# Redesigning a minibinder against a DUF1311 domain-containing protein

The target is a DUF1311 domain-containing protein from Hyphomicrobiales.

Target sequence: MRLPVAVALCLAALPAAAQDWDCDKPADLPQQGMNWCAYQDWQRADRALNVAWPLVVEKAKALDEINREYHPEQANFHDNLLKAQRAWIDYRDGHCGAEGAQYTGGSIRPLIENSCKAQMTRMRTEELLLLLEEG

Starting binder sequence: MSKREKKEAKLRLRYVVAVAKILGKDEEKVEELEKAIDEEDLEEALRLARKFLKEMMKEYKGDPDLSRLLKKMASPIERILEREF

Predicted complex (target, then binder):
């Protein structure tokens, strides 16, 4: 077998540059830039949620372990936390998709959806952090 | 410190360890903090965690979401240090 490897090839496929939108003043950008900045904003909010999430999961497991001996049917913090998080993801995507659908065919739709998700993700992160405050 | 206050301090310190691991921060500092917690040298553990959080907050100054989270981790540690030490 001696077919040439199209490997060089990853070089030809690489993006020519990193993202070059300046998100300091996103309202000054064209729609594509505003959409991209809203996506980045949601990704920052999502990263913070993913930092908070394992902390709450660890607390939930620890509290359930303490309660398993004397209150086994009530040691369900982790199960309810998982149920709530799965439902929240579906709610976020459904609600923000509905907001975006008001702009079907418009180039603004990703801005609306990403901004919606960023706001909801920040609110959810605050709820998770409040669960860490209870002793 | 009371038994309840020691439990709170350890919980707050373990959150700092977890955050540092998730963010992939200085493994040697994480191990130093874990050792102080395990040895129940809580004053040293709290001072290490405060310093570590300040370093992380400086690194993530341009990220308002992580900065807010780190500040929420730092406030209880500062309060315990001011009250107890």
């Amino acid at each position: 077998m001696r077919l040439p490897v199209a490997v060089a090839l990853c070089l030809a496929a690489l993006p020519a540059a990193a993202q070059d939108w300046d998100c300091d003043k996103p309202a000054d950008l064209p729609q594509q830039g505003m959409n991209w900045c809203a996506y980045q904003d949601w990704q920052r909010a999502d990263r913070a949620l993913n930092v908070a999430w394992p902390l709450v999961v660890e607390k939930a497991k620890a509290l359930d372990e303490i309660n398993r001996e004397y209150h086994p049917e009530q040691a369900n913090f982790h199960d309810n936390l998982l149920k709530a998080q799965r439902a929240w993801i579906d709610y976020r995507d459904g609600h923000c998709g509905a907001e975006g659908a008001q702009y079907t065919g418009g180039s603004i739709r990703p801005l609306i959806e990403n901004s919606c998700k960023a706001q909801m993700t920040r609110m959810r992160t605050e709820e998770l952090l409040l669960l860490l405050e209870e002793g | 410190m009371s038994k309840r206050e020691k439990k709170e301090a350890k919980l707050r310190l373990r959150y700092v360890v977890a955050v540092a691991k998730i963010l992939g921060k200085d493994e040697e500092k994480v191990e130093e903090l874990e050792k102080a917690i395990d040895e129940e040298d809580l004053e040293e553990a709290l001072r290490l965690a405060r310093k570590f959080l300040k370093e992380m907050m400086k690194e993530y100054k341009g990220d308002p979401d992580l900065s807010r989270l780190l500040k929420k981790m730092a406030s209880p540690i500062e309060r315990i240090l001011e009250r107890e030490f």

All structures and binding changes here are computed predictions, not laboratory measurements.

## 1. Y15→V, I22→M and R68→H

Q: In the starting binder, the first template, Y15 and I22 on helix 1 rest against the target's L132 and V51/P54, respectively. R68 on helix 4 forms a salt bridge with target E126. What happens when all three are replaced?

A: Predicted affinity falls, and the template stays. V15 and M22 both add contact with target L55, and H68 hydrogen-bonds to E126. However, the binder's R68 and K72 salt bridges to E126 are both gone, which may outweigh the added packing. No single replacement can be blamed.

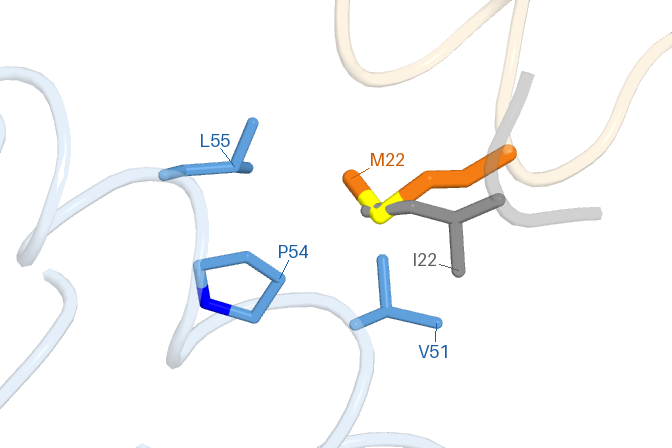
I22→M near target V51, P54 and L55, with the old side chain gray, the new one orange and target residues blue. In every panel, a dashed line is a polar contact in that particular model; the text counts only contacts that most of the models share.

## 2. R12→I

Q: Binder R12, on helix 1, pairs with the target's E133. How does isoleucine fare in its place?

A: The replacement is expected to hurt and is dropped. I12 makes no lasting contact with the target. A short, nonpolar side chain probably lacks both the reach and the chemistry to engage this acidic site.

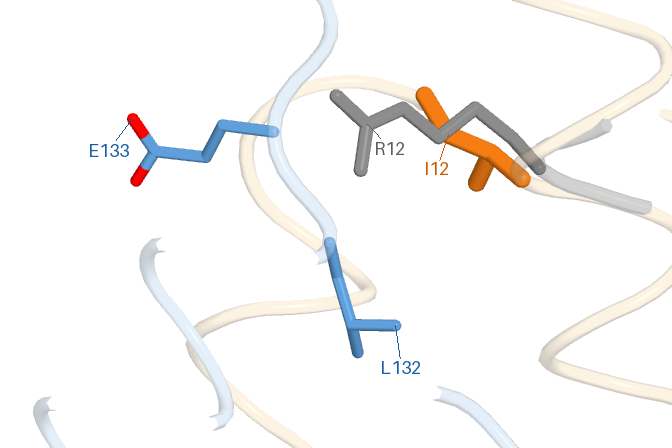
R12→I, shown with target L132 and E133.

## 3. I22→M and D65→E

Q: Binder I22 touches target V51 and P54. Binder D65, on helix 4, lies against target R44 and A45, near the like-charged D41, and forms a salt bridge with R122. What comes of methionine and a longer acid?

A: The predicted effect is strongly negative, so the template is unchanged. M22 adds target N50 to its contacts. E65 keeps the R122 bridge but leaves R44 and A45, while binder L66 loses A48 and binder K72 loses E126 and L129. The extra carbon may shift helix 4, though M22 could contribute too.

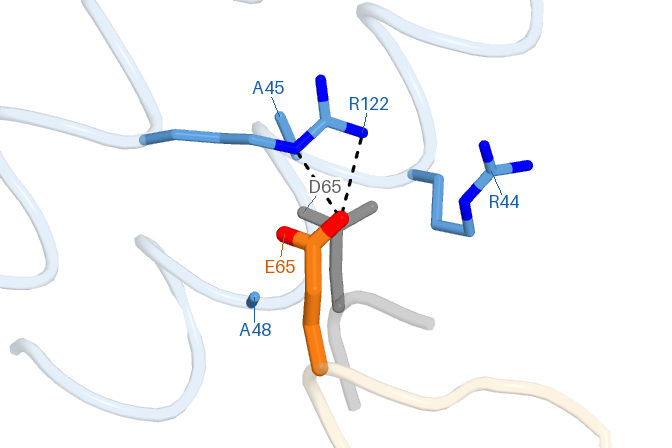
D65→E among target R44, A45, A48 and R122.

## 4. V30→I

Q: Binder V30 sits on helix 2, away from the target. Does one more carbon matter here?

A: The change is predicted to be harmless, but offers no gain and is not kept. I30 also stays clear of the target, which likely explains the result. Binder L66 loses its contact with target V51 at no evident cost.

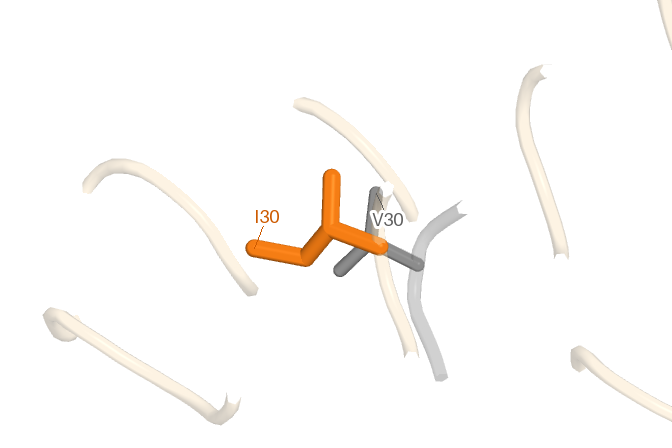
V30→I, with no target residue near enough to draw.

## 5. L66→E, R68→M and K72→L

Q: On binder helix 4, L66 lies against target R47, A48 and V51. R68 and K72 both pair with target E126, and K72 also touches L129. What if one charge is added and two are removed?

A: Predicted affinity falls sharply, and the variant is discarded. The model cannot place the binder reliably, so new contacts cannot be read. Plausibly, burying an acid against A48 and V51 is costly, as is removing both partners of E126.

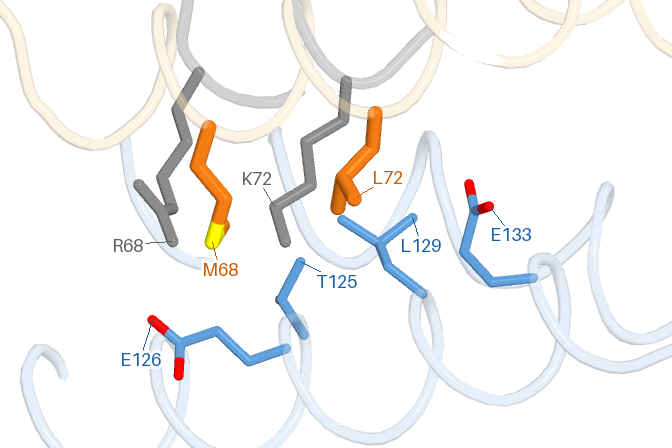
K72→L and R68→M, shown with target T125, E126, L129 and E133.

## 6. R68→E and K72→E

Q: Binder R68 and K72 each bring a positive charge to target E126. What does reversing both do?

A: The calculation disfavors the pair, and the template stands. E68 makes no consistent target contact, and E72 keeps only L129. Two salt bridges have given way to acids facing an acidic patch, the likely source of the penalty.

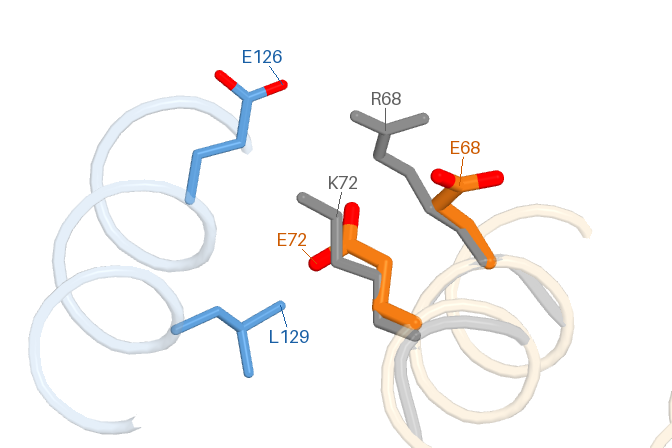
K72→E and R68→E near target E126 and L129.

## 7. A18→I

Q: Binder A18, on helix 1, only grazes the target's L55. What is the effect of a larger, branched side chain?

A: Predicted affinity rises, and this variant becomes the template. I18 fits against target P54, L55 and E58. It appears to fill space that alanine leaves empty, burying more nonpolar surface. As the only replacement, it can take the credit.

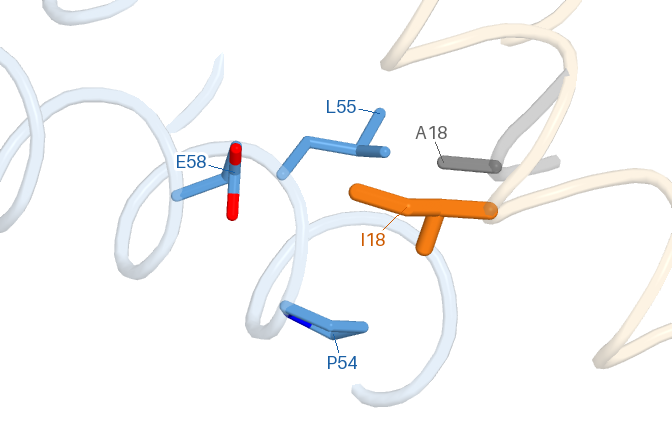
A18→I beside target P54, L55 and E58.

## 8. R4→L, I18→V and L69→F

Q: On binder helix 1, R4 brushes target G135, and I18 covers P54, L55 and E58. On helix 4, L69 meets target V51, A52 and L129. How do these three replacements fare?

A: Together they are expected to hurt badly, and none is kept. L4 is out of contact, and V18 retains only L55, giving up much of what isoleucine gained. F69 adds L55, but its rigid ring may be too bulky for the space between the target's helices.

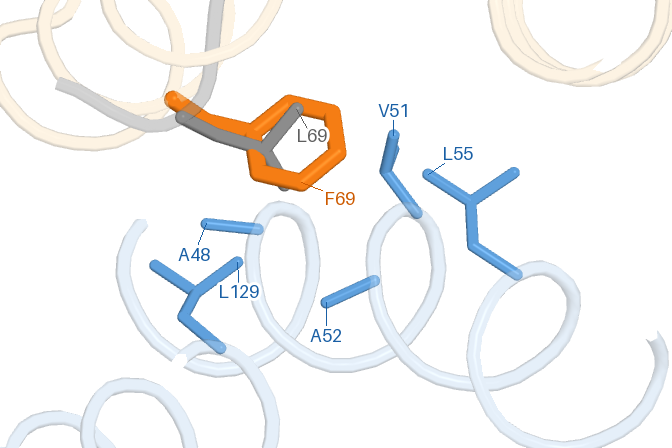
L69→F among target A48, V51, A52, L55 and L129.

## 9. D63→Y and L69→F

Q: Binder D63, in the loop before helix 4, touches target R44, while L69 meets V51, A52 and L129. Do aromatic rings suit these positions?

A: The calculation strongly disfavors this variant, leaving the template as it is. Y63 has no stable target contact. F69 again reaches L55, but binder I18, R68 and K72 lose packing against target P54, E126 and L129, respectively. Both variants with F69 suffer large predicted losses, which suggests crowding, although neither tests it alone.

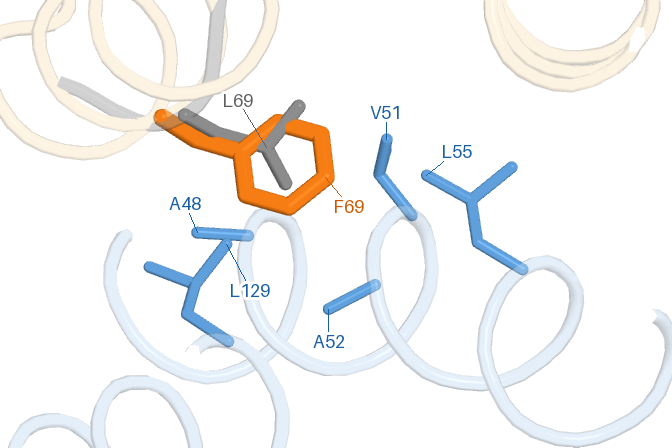
L69→F, shown with target A48, V51, A52, L55 and L129.

## 10. R12→Y, D63→W and D65→F

Q: In this template, binder R12 lightly contacts target L132 and E133, D63 touches R44, and D65 forms salt bridges with R44 and R122. What follows when all three become aromatic?

A: The set is predicted to be very harmful and is rejected. No dependable binding arrangement emerges. One likely cause is that large rings displace the two acids that complement the target's arginines.

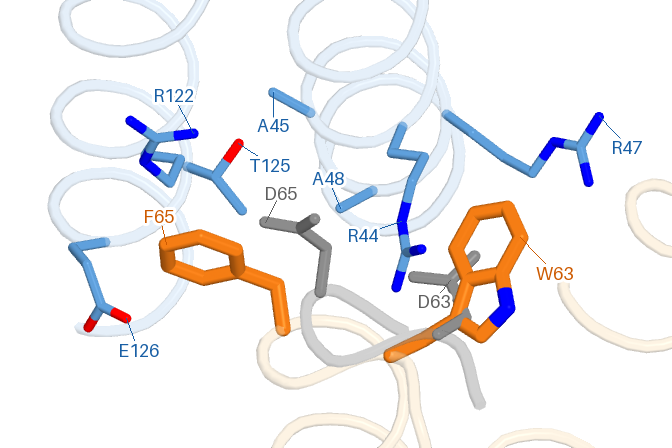
D65→F and D63→W near target R44, A45, R47, A48, R122, T125 and E126.

## 11. K54→R

Q: Binder K54, on helix 3, does not engage the target. Does arginine make a difference?

A: Predicted affinity holds about level, and the template keeps its lysine. R54 preserves the charge and likewise stays off the interface. A contact appears between binder E8 and target E134, without apparent benefit.

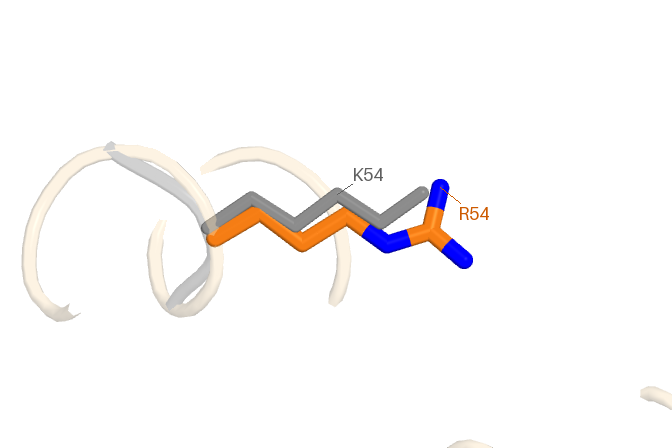
K54→R, with no target residue within drawing range.

## 12. D65→I

Q: Binder D65 pairs with target R44 and R122. What happens when it alone becomes nonpolar?

A: The predicted effect is large and negative, so aspartate stays. I65 touches target A48, R122 and T125 but cannot form salt bridges, and binder D63's new bridge to target R47 does not make up the loss. Charge probably matters at 65. The earlier glutamate variant hints that length does too, though it also carries M22.

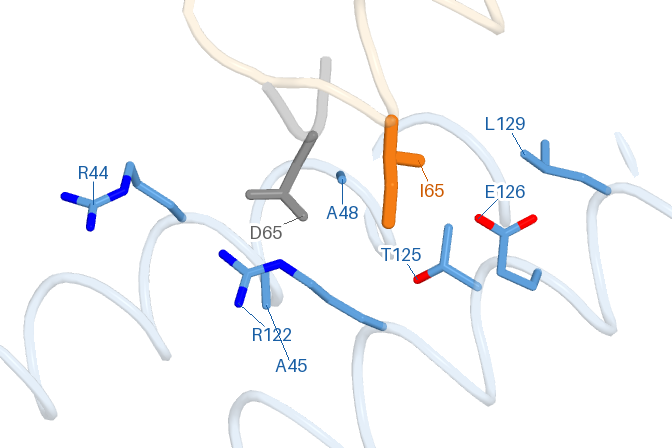
D65→I among target R44, A45, A48, R122, T125, E126 and L129.

## 13. R68→Y

Q: Binder R68 lies along target E126 and forms a salt bridge with it. How does tyrosine compare?

A: The calculation is essentially indifferent, and the replacement is not adopted. Y68 hydrogen-bonds to E126 and rests against both E126 and L129. These contacts may offset the lost bridge, so a positive charge seems dispensable at 68.

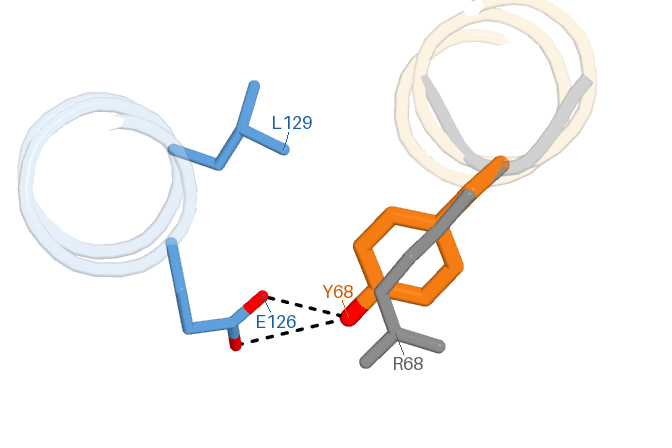
R68→Y beside target E126 and L129.

## 14. Y15→I, L69→I and K72→R

Q: Binder Y15 touches target L55 and L132, and L69 touches V51, A52 and L129. Binder K72 lies against L129 and, in this template, pairs with E133. What do two isoleucines and an arginine bring?

A: The combination is predicted to be helpful, and all three enter the template. I15 keeps tyrosine's partners, I69 trades A52 for A48, and R72 bridges both E126 and E133 while still touching L129. Binder R14 also gains a salt bridge to target E58, although helix 1 loses some contact with V51 and P54. Arginine's broad charged tip, serving two acids at once, is a plausible reason for the gain, but its share is not isolated.

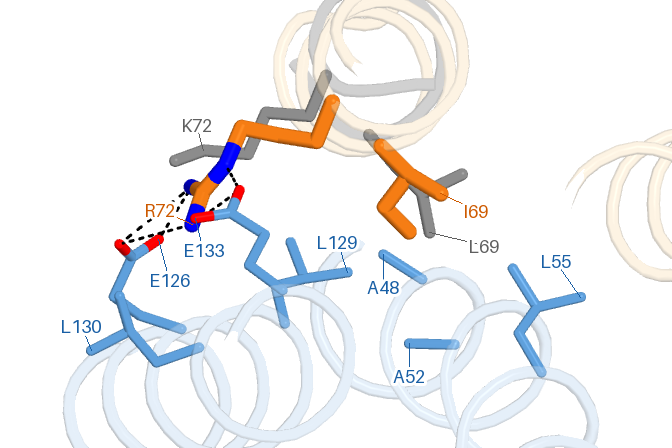
L69→I and K72→R with target A48, A52, L55, E126, L129, L130 and E133.

## 15. R12→L and I69→M

Q: Binder R12 now hydrogen-bonds to the backbone of target L132, though it sits near the like-charged K59. Binder I69 contacts target A48, V51 and L129. How do leucine and methionine do?

A: Predicted affinity falls, so both are set aside. L12 loses touch with the target, as I12 does in variant 2. M69 adds A52, but binder D65 and M73 lose target A48 and L132, respectively. The missing hydrogen bond may explain the decline, possibly along with a poorer fit at 69.

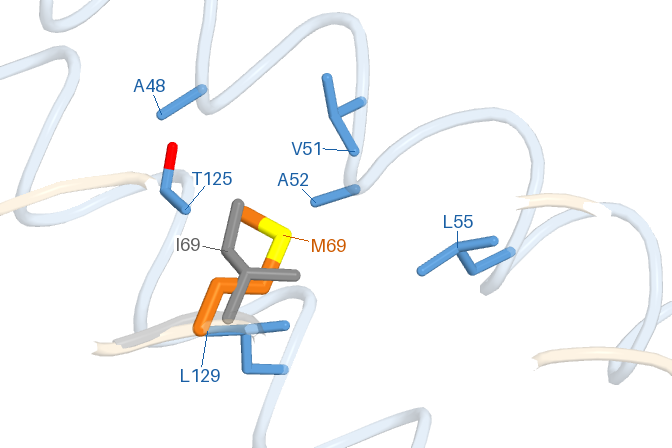
I69→M among target A48, V51, A52, L55, T125 and L129.

## 16. V19→L and R68→N

Q: Binder V19, on helix 1, leans on target L55, while R68 no longer holds a regular target contact in this template. What results from lengthening one and shortening the other?

A: The pair is favored by the calculation and is carried into the template. L19 still touches L55, and N68 just skims target E126 and L129. The contacts change too little to explain the gain or assign it to either replacement.

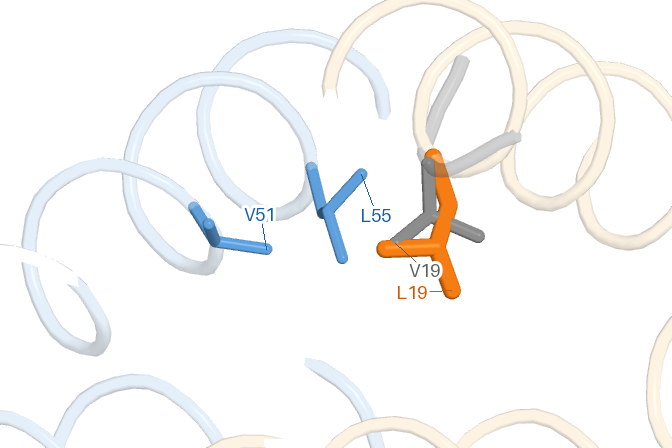
V19→L near target V51 and L55.

## 17. K7→V, I15→N and R72→Y

Q: On binder helix 1, K7 touches the target's I66 and I15 touches its L55. Binder R72 bridges target E126 and E133 and lies against L129. What is the effect of replacing all three?

A: The predicted effect is negative, and the template is retained. V7 hardly reaches I66. N15 stays against L55 and hydrogen-bonds to its backbone, but binder L19 loses L55. Y72 hydrogen-bonds to E126 and spreads over L129, L130 and E133. Losing two salt bridges and putting a polar group on a nonpolar patch may cost more than these contacts return.

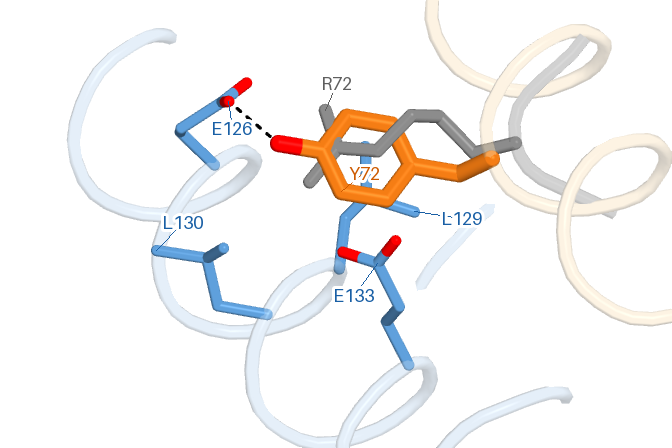
R72→Y beside target E126, L129, L130 and E133.

## The final design

Variant 16 is the best overall, carrying Y15→I, A18→I, V19→L, R68→N, L69→I and K72→R. Its predicted affinity is far above that of the starting binder, and its interface is modelled with confidence.

Final binder sequence: MSKREKKEAKLRLRIVVILAKILGKDEEKVEELEKAIDEEDLEEALRLARKFLKEMMKEYKGDPDLSNILKRMASPIERILEREF

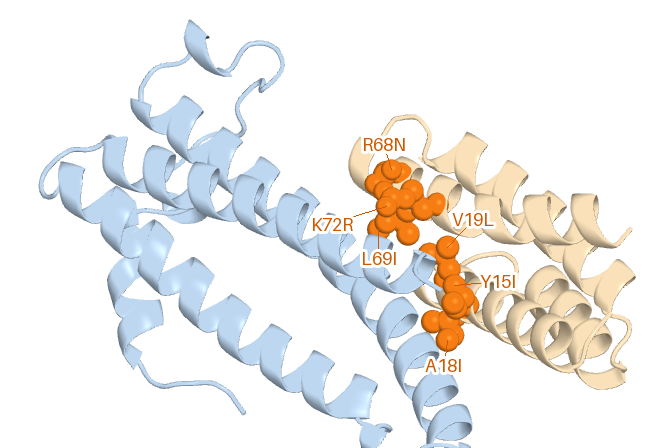
The whole final complex, with the target pale blue, the binder pale orange and side chains that differ from the start as orange spheres.

## What this target wants from a binder

The predictions favor aliphatic side chains over the target's nonpolar center. On binder helix 1, I15, I18 and L19 surround target L55, and I22 meets P54. On helix 4, L66 and I69 cover target A48 and V51, I69 also reaches L129, and M73 spans L55 and L132. Isoleucine at 18 is the one gain shown by a lone replacement.

Around this center, the predictions favor matching charges: binder D65 facing target R122, R72 between E126 and E133, and R14 near E58. Arginine is also preferred at binder position 12, where it can reach target E133 or the L132 backbone. Position 68 is more permissive, accepting tyrosine and, alongside L19, asparagine. Conservative replacements at 30 and 54 make little predicted difference.

The calculation argues against losing aspartate at 65, placing aliphatic residues at 12, and turning both 68 and 72 acidic. Variants with aromatic rings at 63 or 69, methionine at 22 or an acid at 66 are also disfavored, though these appear only in combinations. Extra contacts alone do not ensure a predicted gain, especially when they come at the expense of salt bridges.